# Tuning a minibinder against Immunity protein 40

The starting design is a helical minibinder of 93 residues that lays its first two helices against bacterial Immunity protein 40. The structures and binding effects described here may be plausible, but all are computed, not measured.

Target sequence: MTKEEYLNKHIYQGLKNLNTGFDAPSIYYFSENDFQVILKRVEEKGIGLTGIEPWQNGEYFDVKCFEDYDKLSTNSRWYWKAFEEFCKLNIRDLQFAASFYIPQENLISI

Starting design: NVEALIAETKQIGLNAFIFVRKLLDAAAAKGEEGAAKFEKLDRLETQTLHGFRDVSKVANGYLKEGTLSAEEAEALLNYLISEFEAIVAEAES

Predicted structure:
Amino acid sequence: MTKEEYLNKHIYQGLKNLNTGFDAPSIYYFSENDFQVILKRVEEKGIGLTGIEPWQNGEYFDVKCFEDYDKLSTNSRWYWKAFEEFCKLNIRDLQFAASFYIPQENLISI
Amino acid sequence: NVEALIAETKQIGLNAFIFVRKLLDAAAAKGEEGAAKFEKLDRLETQTLHGFRDVSKVANGYLKEGTLSAEEAEALLNYLISEFEAIVAEAES
């Protein structure tokens, strides 16, 4: 299956996409609470995040990349730490997207 | 001024990022016919992500930590603008 199909089926399912057209249609944005569910699903599947990309009011806010934390994008400690750092800012209206790394073996699974 | 240049650099980077992602969607929709273009655009998306991170590091160094002078921050931001422009040009080609 494609990366987009995998994300829709296993990662994004049942969560509200906040992308109203300010980014490419394939890119989903989530509330802070829903992004926590995203990270739990990513961790359960053993896939990776390459970046966490919060936006505020349809504008770029910040990005954190795994290379600043760990050698492996699949190491869950990096994205939980990065997400915690964003949450500690106490900014309530951040909308979160991520860039993903999906190993090939996951894409051939049903 | 540096603050205005930070805002400009973020906007140029945002436009590059959105542009590359929309082209990725178009290449993915073509399936096998778009595969080579998809691979190039995927690499360019990663470069754009790293550019965004670098804008944030320059802004933090100038505004918060005081580790960058106005002159140093300006030079780095102009370099990042040129990087974003090069990404867009390559994505169009």
């Amino acid at each position: 299956m494609t990366k987009e199909e995998y994300l829709n089926k296993h990662i994004y399912q049942g969560l509200k996409n906040l992308n109203t057209g300010f980014d490419a249609p394939s890119i989903y944005y989530f509330s802070e609470n829903d992004f926590q569910v995203i990270l739990k699903r990513v961790e359960e599947k053993g896939i990776g995040l390459t970046g966490i990309e919060p936006w505020q009011n349809g504008e770029y806010f910040d990005v954190k990349c795994f290379e600043d934390y760990d050698k492996l994008s699949t190491n869950s400690r990096w994205y939980w730490k990065a997400f915690e750092e964003f949450c500690k800012l106490n900014i309530r209206d951040l909308q979160f997207a991520a860039s993903f790394y999906i190993p090939q073996e996951n894409l051939i699974s049903i | 001024n540096v603050e205005a240049l930070i805002a400009e650099t973020k906007q140029i980077g945002l436009n590059a990022f959105i542009f590359v992602r929309k082209l990725l969607d178009a290449a993915a929709a073509k399936g096998e016919e778009g595969a080579a273009k998809f691979e190039k655009l995927d690499r360019l998306e990663t470069q754009t992500l790293h550019g965004f991170r670098d804008v944030s590091k320059v802004a933090n160094g100038y505004l918060k930590e005081g580790t960058l002078s106005a002159e140093e921050a300006e030079a780095l931001l102009n370099y990042l603008i040129s990087e974003f422009e090069a990404i867009v040009a390559e994505a169009e080609s």

Binder helix 1 runs along the target loop from D23 to I27 and across target strand residues E53, W55 and S99. Helix 2 faces the target loop from Y60 to C65 and the acidic helical residues E67 and D68. Both helices touch target Y60.

Each mutant is compared with the parent sequence, meaning the best design up to that point.

## D25S

Binder D25, in helix 1, hydrogen-bonds to the side chain and backbone of target S26. In what direction, if any, would D25S move binding?

Result: Sharply downward in the prediction, so D25 stays. No reliable bound arrangement emerges. Serine, shorter and uncharged, probably cannot replace the carboxylate's hold on this loop.

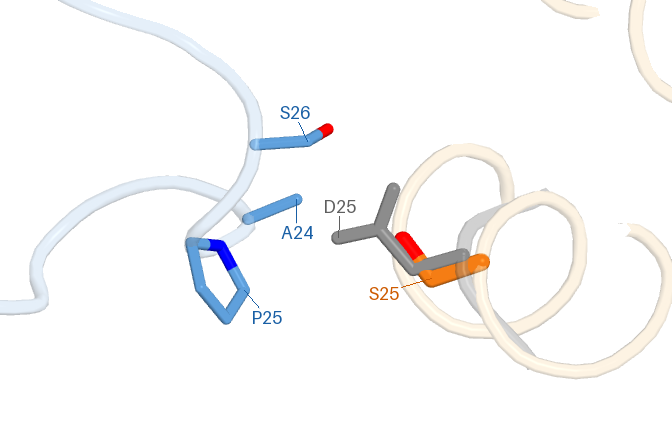
D25S overlaid on the parent's pose, with the old side chain gray, the new one orange, and target A24, P25 and S26 blue. The close-ups each come from a single predicted structure, whose polar contacts are dashed; a bond that most other predictions lack is treated as absent in the text.

## I18V + D42E

Binder I18, in helix 1, rests against target D23, while D42, in helix 2, has no lasting target contact. Is binding impaired by I18V + D42E?

Result: Not at all; it is predicted to improve, and this mutant becomes the parent sequence. V18 still meets D23, E42 finds no steady partner, and binder H50 gains contact with target C65. Neither substitution can be credited alone.

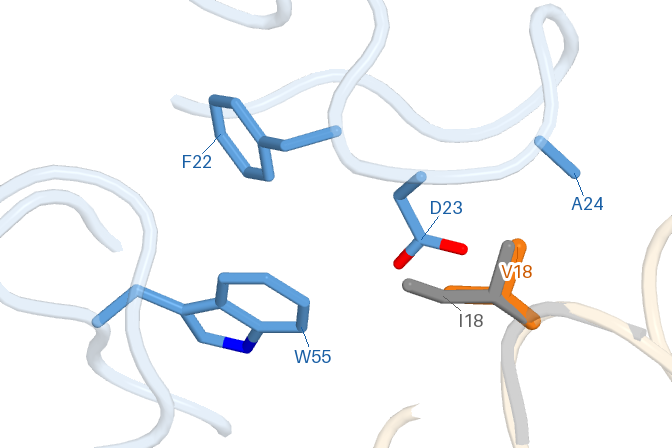
I18V beside target F22, D23, A24 and W55.

## F17V + R21M

In helix 1, binder F17 lies against target E53. Binder R21 forms salt bridges with target D23 and E53, touches I27 and hydrogen-bonds to S99. Should F17V + R21M go into an affinity-maturation round?

Result: No; the pair is predicted to undermine binding severely. The binder cannot be placed with confidence. Losing arginine's charge between two acidic residues is a likely cause, though F17V may contribute.

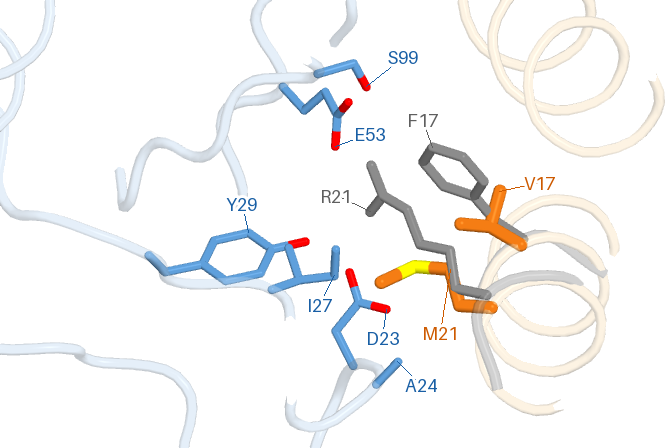
F17V + R21M overlaid on the parent's pose, near target D23, I27, E53 and S99.

## K10F + S56Y

Binder K10, in helix 1, leans on target Y60, and binder S56, in helix 2, hydrogen-bonds to target Y60 and D62. Which way, if any, would K10F + S56Y move binding?

Result: Far downward, as computed, and the pair is dropped. The model finds no convincing pose. The new rings may crowd the Y60 loop, but their effects cannot be separated.

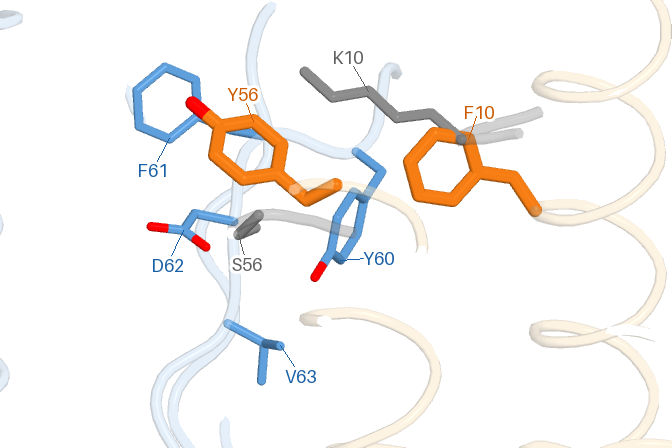
K10F + S56Y beside target Y60, F61, D62 and V63.

## V18Y

Binder V18 touches target D23. Is binding impaired by V18Y?

Result: Yes, predicted binding is badly impaired, so V18 stays. With no dependable pose to inspect, a reasonable guess is that tyrosine's rigid ring is too bulky beside this loop.

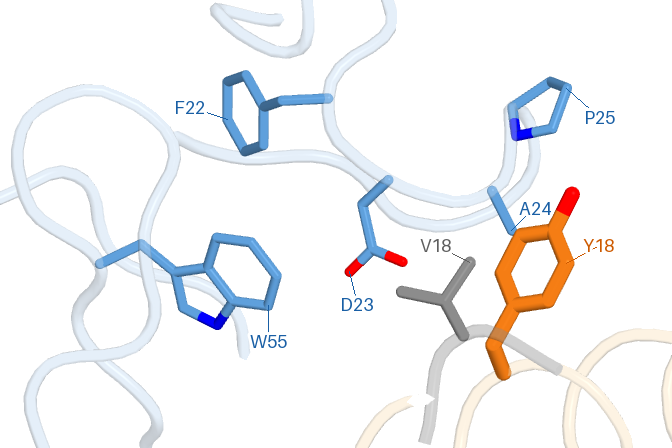
V18Y beside target F22, D23, P25 and W55.

## K10W

Binder K10 lies against the ring of target Y60. Should K10W be carried forward?

Result: No; it is expected to weaken binding greatly. The binder's placement becomes uncertain. Both mutants with an aromatic residue here fare poorly, suggesting that a slender, flexible side chain fits better.

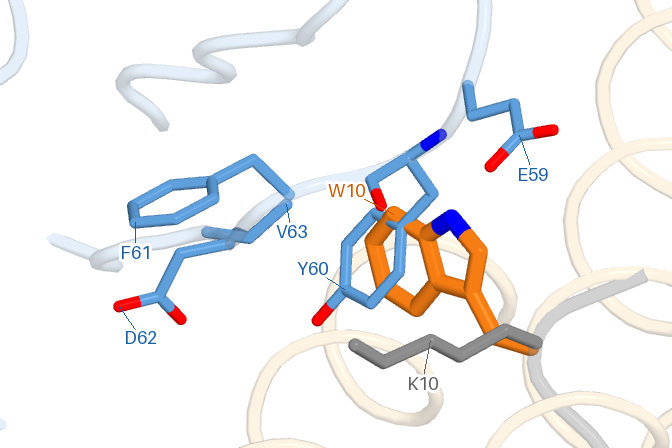
K10W overlaid on the parent's pose, near target E59, Y60, F61 and D62.

## V18N + K57N

Binder V18 contacts target D23, and binder K57, in helix 2, forms a salt bridge with target D68. In what direction, if any, would V18N + K57N move binding?

Result: Steeply downward in the model, and neither is kept. No trustworthy complex is predicted. The cause could be a short polar residue at 18, the loss of charge at 57, or both.

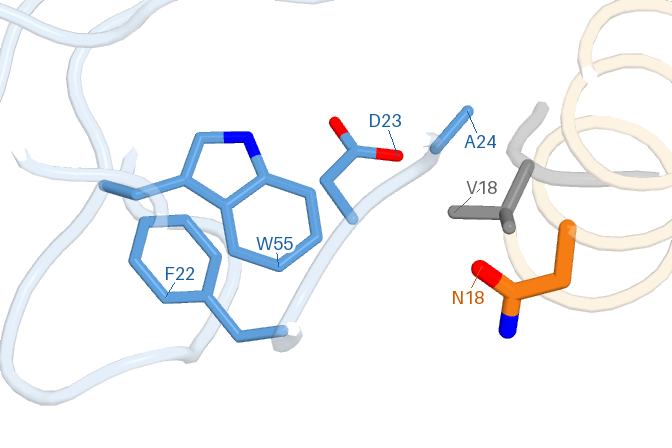
V18N beside target F22, D23, A24 and W55.

## F52L

Binder F52, in helix 2, sits against target Y60 and V63, and its backbone hydrogen-bonds to Y60. Is binding impaired by F52L?

Result: No, modelled binding is enhanced, and F52L joins the parent sequence. L52 keeps only the packing against Y60. Binder L14 now reaches Y60, while binder K10 and S56 lose their contacts with it, and binder D25 regains its bond to the target S26 backbone. The smaller hydrophobic side chain may let the helices settle differently around Y60.

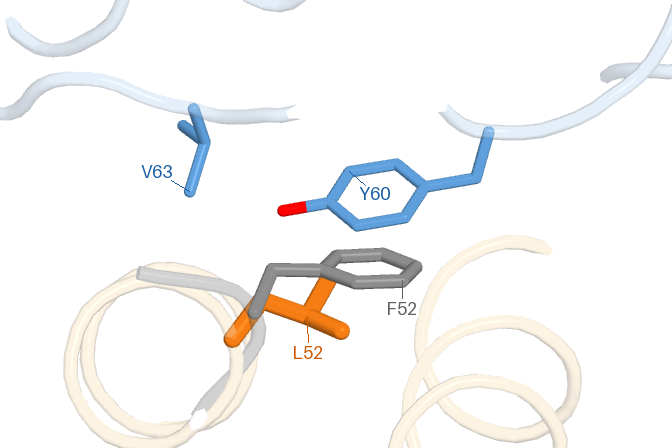
F52L beside target Y60 and V63.

## F17L + V18I

Binder F17 rests on target E53, and binder V18 on target D23. Should F17L + V18I go into the next round?

Result: Yes; the pair is predicted to boost binding greatly and enters the parent sequence. L17 only grazes E53, and the restored I18 just brushes target F22, D23 and W55. Binder K10 returns to target Y60, but binder R21 loses its bond to target S99, and binder L49 leaves target V63 and C65. These contacts do not explain so large a gain.

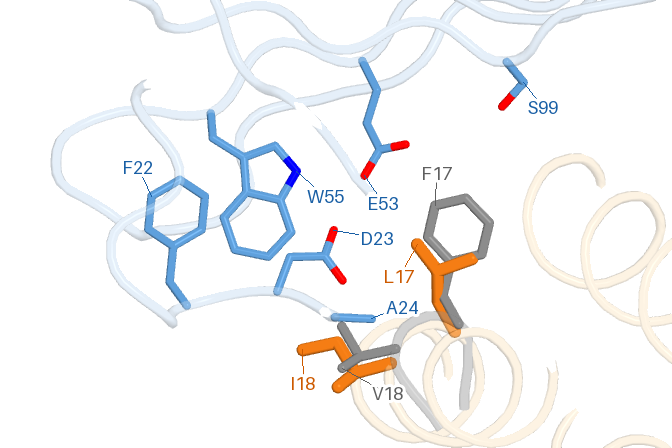
F17L + V18I beside target F22, D23, E53 and W55.

## L14A

Binder L14, in helix 1, touches target W55 and Y60. Which way, if any, would L14A shift binding?

Result: Upward, by prediction, making this the new parent sequence. A14 touches only Y60, and binder K10 gains a hydrogen bond to the backbone of target F61. A small side chain may let helix 1 sit closer to that loop.

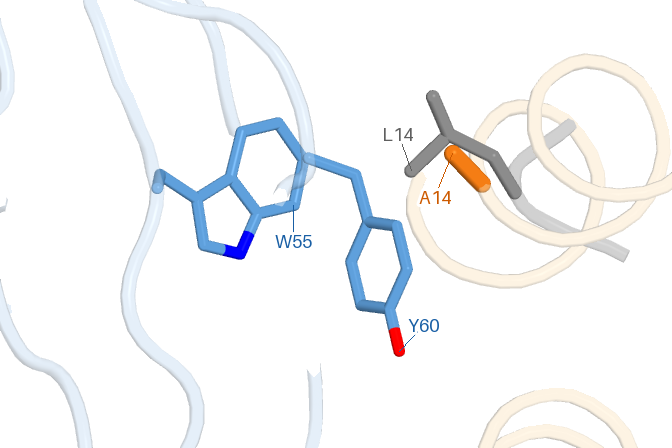
L14A beside target W55 and Y60.

## E42G

Binder E42 has no steady partner on the target. Is binding impaired by E42G?

Result: No, predicted binding is roughly preserved, and the parent sequence keeps E42. Glycine makes no lasting contact either, so this position probably matters little to the interface.

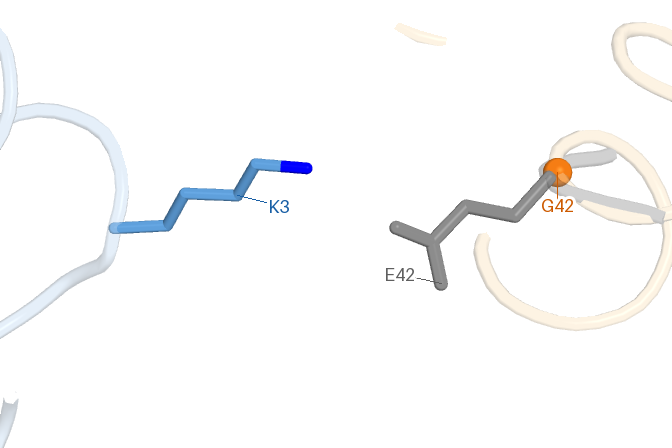
E42G shown with target K3.

## I18Q + S56R

In the parent sequence, binder I18 rests on target W55, and binder S56 hydrogen-bonds to target D62. Should I18Q + S56R be taken further?

Result: Optional; computed binding seems unaffected, and the parent sequence stands. Q18 keeps W55 and hydrogen-bonds to the target F22 backbone. R56 forms a salt bridge with D62 and bonds to the target V63 backbone, but sits near positive target K64. Binder R53 adds packing against target D68, while binder K22 leaves target A24. The gains and costs may cancel.

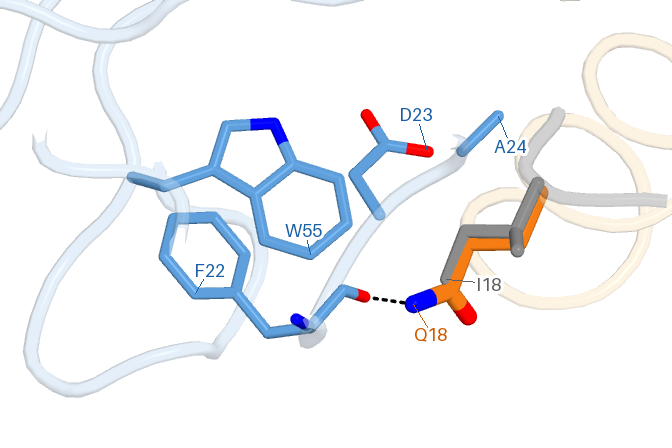
I18Q beside target F22, D23, A24 and W55.

## I18L + T46I

Binder I18 contacts target W55, while T46, in helix 2, has no stable target contact. In what direction, if any, would I18L + T46I move binding?

Result: Predicted binding stays about where it is, as does the parent sequence. L18 touches target D23 and W55, I46 finds no steady partner, and binder K22 loses target A24. Leucine seems an even trade for isoleucine.

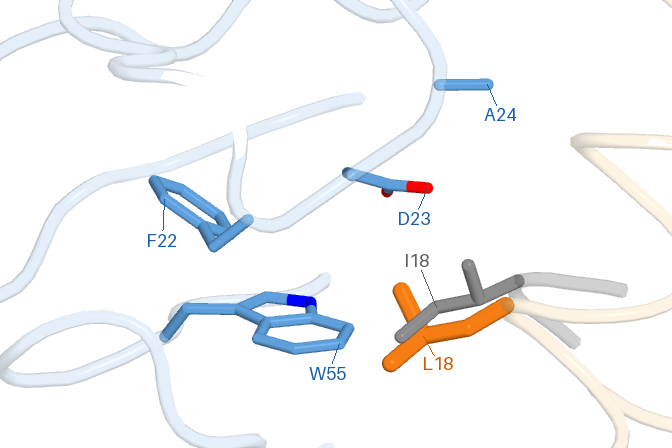
I18L beside target F22, D23, A24 and W55.

## K57H

Binder K57 pairs its charge with target D68. Is binding impaired by K57H?

Result: No, it is about the same in the model, and K57 stays. H57 hydrogen-bonds to D68, suggesting that a suitably placed polar group can stand in for the salt bridge.

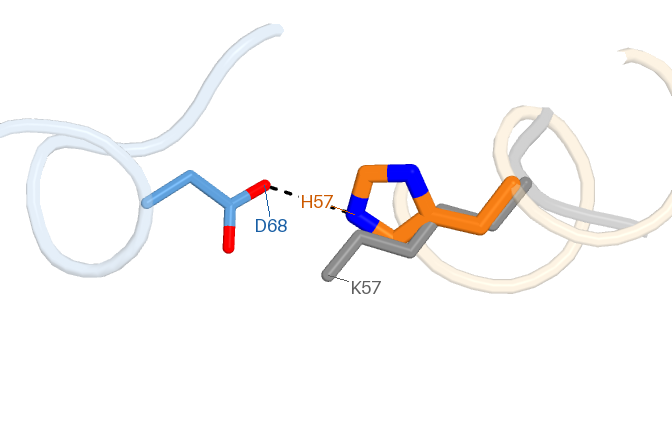
K57H beside target D68.

## I18L + F38L

Binder I18 lies against target W55, and F38, in helix 2, makes no consistent target contact. Should I18L + F38L go into affinity maturation?

Result: Optional; expected binding hardly changes, and neither is adopted. L18 again touches target D23 and W55, and L38 has no steady target partner. Binder R53 gains packing against target D68 as binder K22 loses target A24, perhaps another balanced exchange.

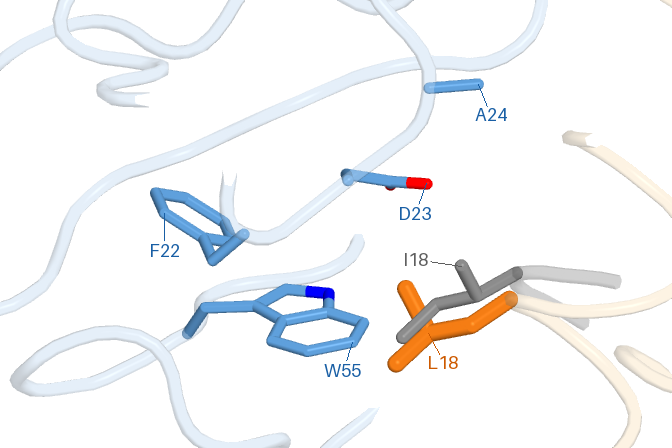
I18L with target F22, D23, A24 and W55.

## K22Q + A73V

Binder K22, in helix 1, touches target A24, while A73, in helix 3, has no lasting target contact. Which way, if any, would K22Q + A73V move binding?

Result: Neither way appreciably, by prediction, so the parent sequence is retained. Q22 still meets A24, and V73 gains no steady contact. Packing against alanine probably does not need lysine's charge.

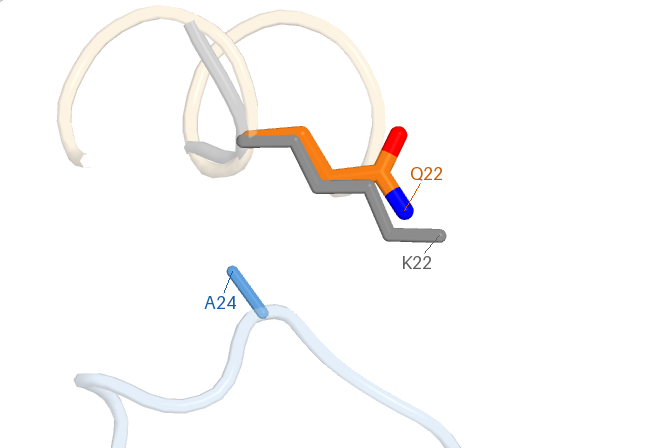
K22Q beside target A24.

## What this target wants

The best design carries L14A + F17L + D42E + F52L. It is predicted to bind far better than the start, with a confidently modelled interface.

Final design: NVEALIAETKQIGANALIFVRKLLDAAAAKGEEGAAKFEKLERLETQTLHGLRDVSKVANGYLKEGTLSAEEAEALLNYLISEFEAIVAEAES

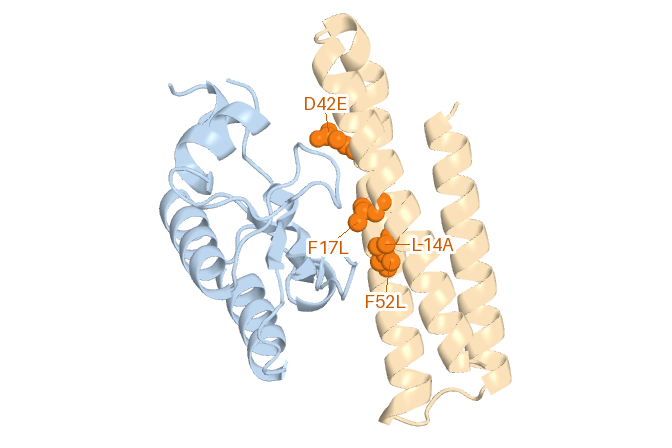
The whole final complex, with the target pale blue, the binder pale orange, and side chains that differ from the start as orange spheres.

On binder helix 1, the predictions favor aspartate at 25 to hold target S26, and arginine at 21 between target D23 and E53. Position 18 suits a medium-sized side chain such as isoleucine against target W55, with leucine and glutamine tolerated in the combinations tried. Either lysine or glutamine at 22 can meet target A24.

Around target Y60, they favor modest bulk on the binder: flexible lysine at 10, alanine at 14 and leucine at 52. Helix 2 meets the target's acids with polar or positive side chains, placing binder H50 at target E67, binder S56 at target D62, and binder R53 and K57 at target D68.

The predictions argue against serine at binder position 25, tryptophan at 10 and tyrosine at 18. They also disfavor F17V + R21M, K10F + S56Y and V18N + K57N, each judged only as a pair. Extra contacts alone do not assure better predicted binding.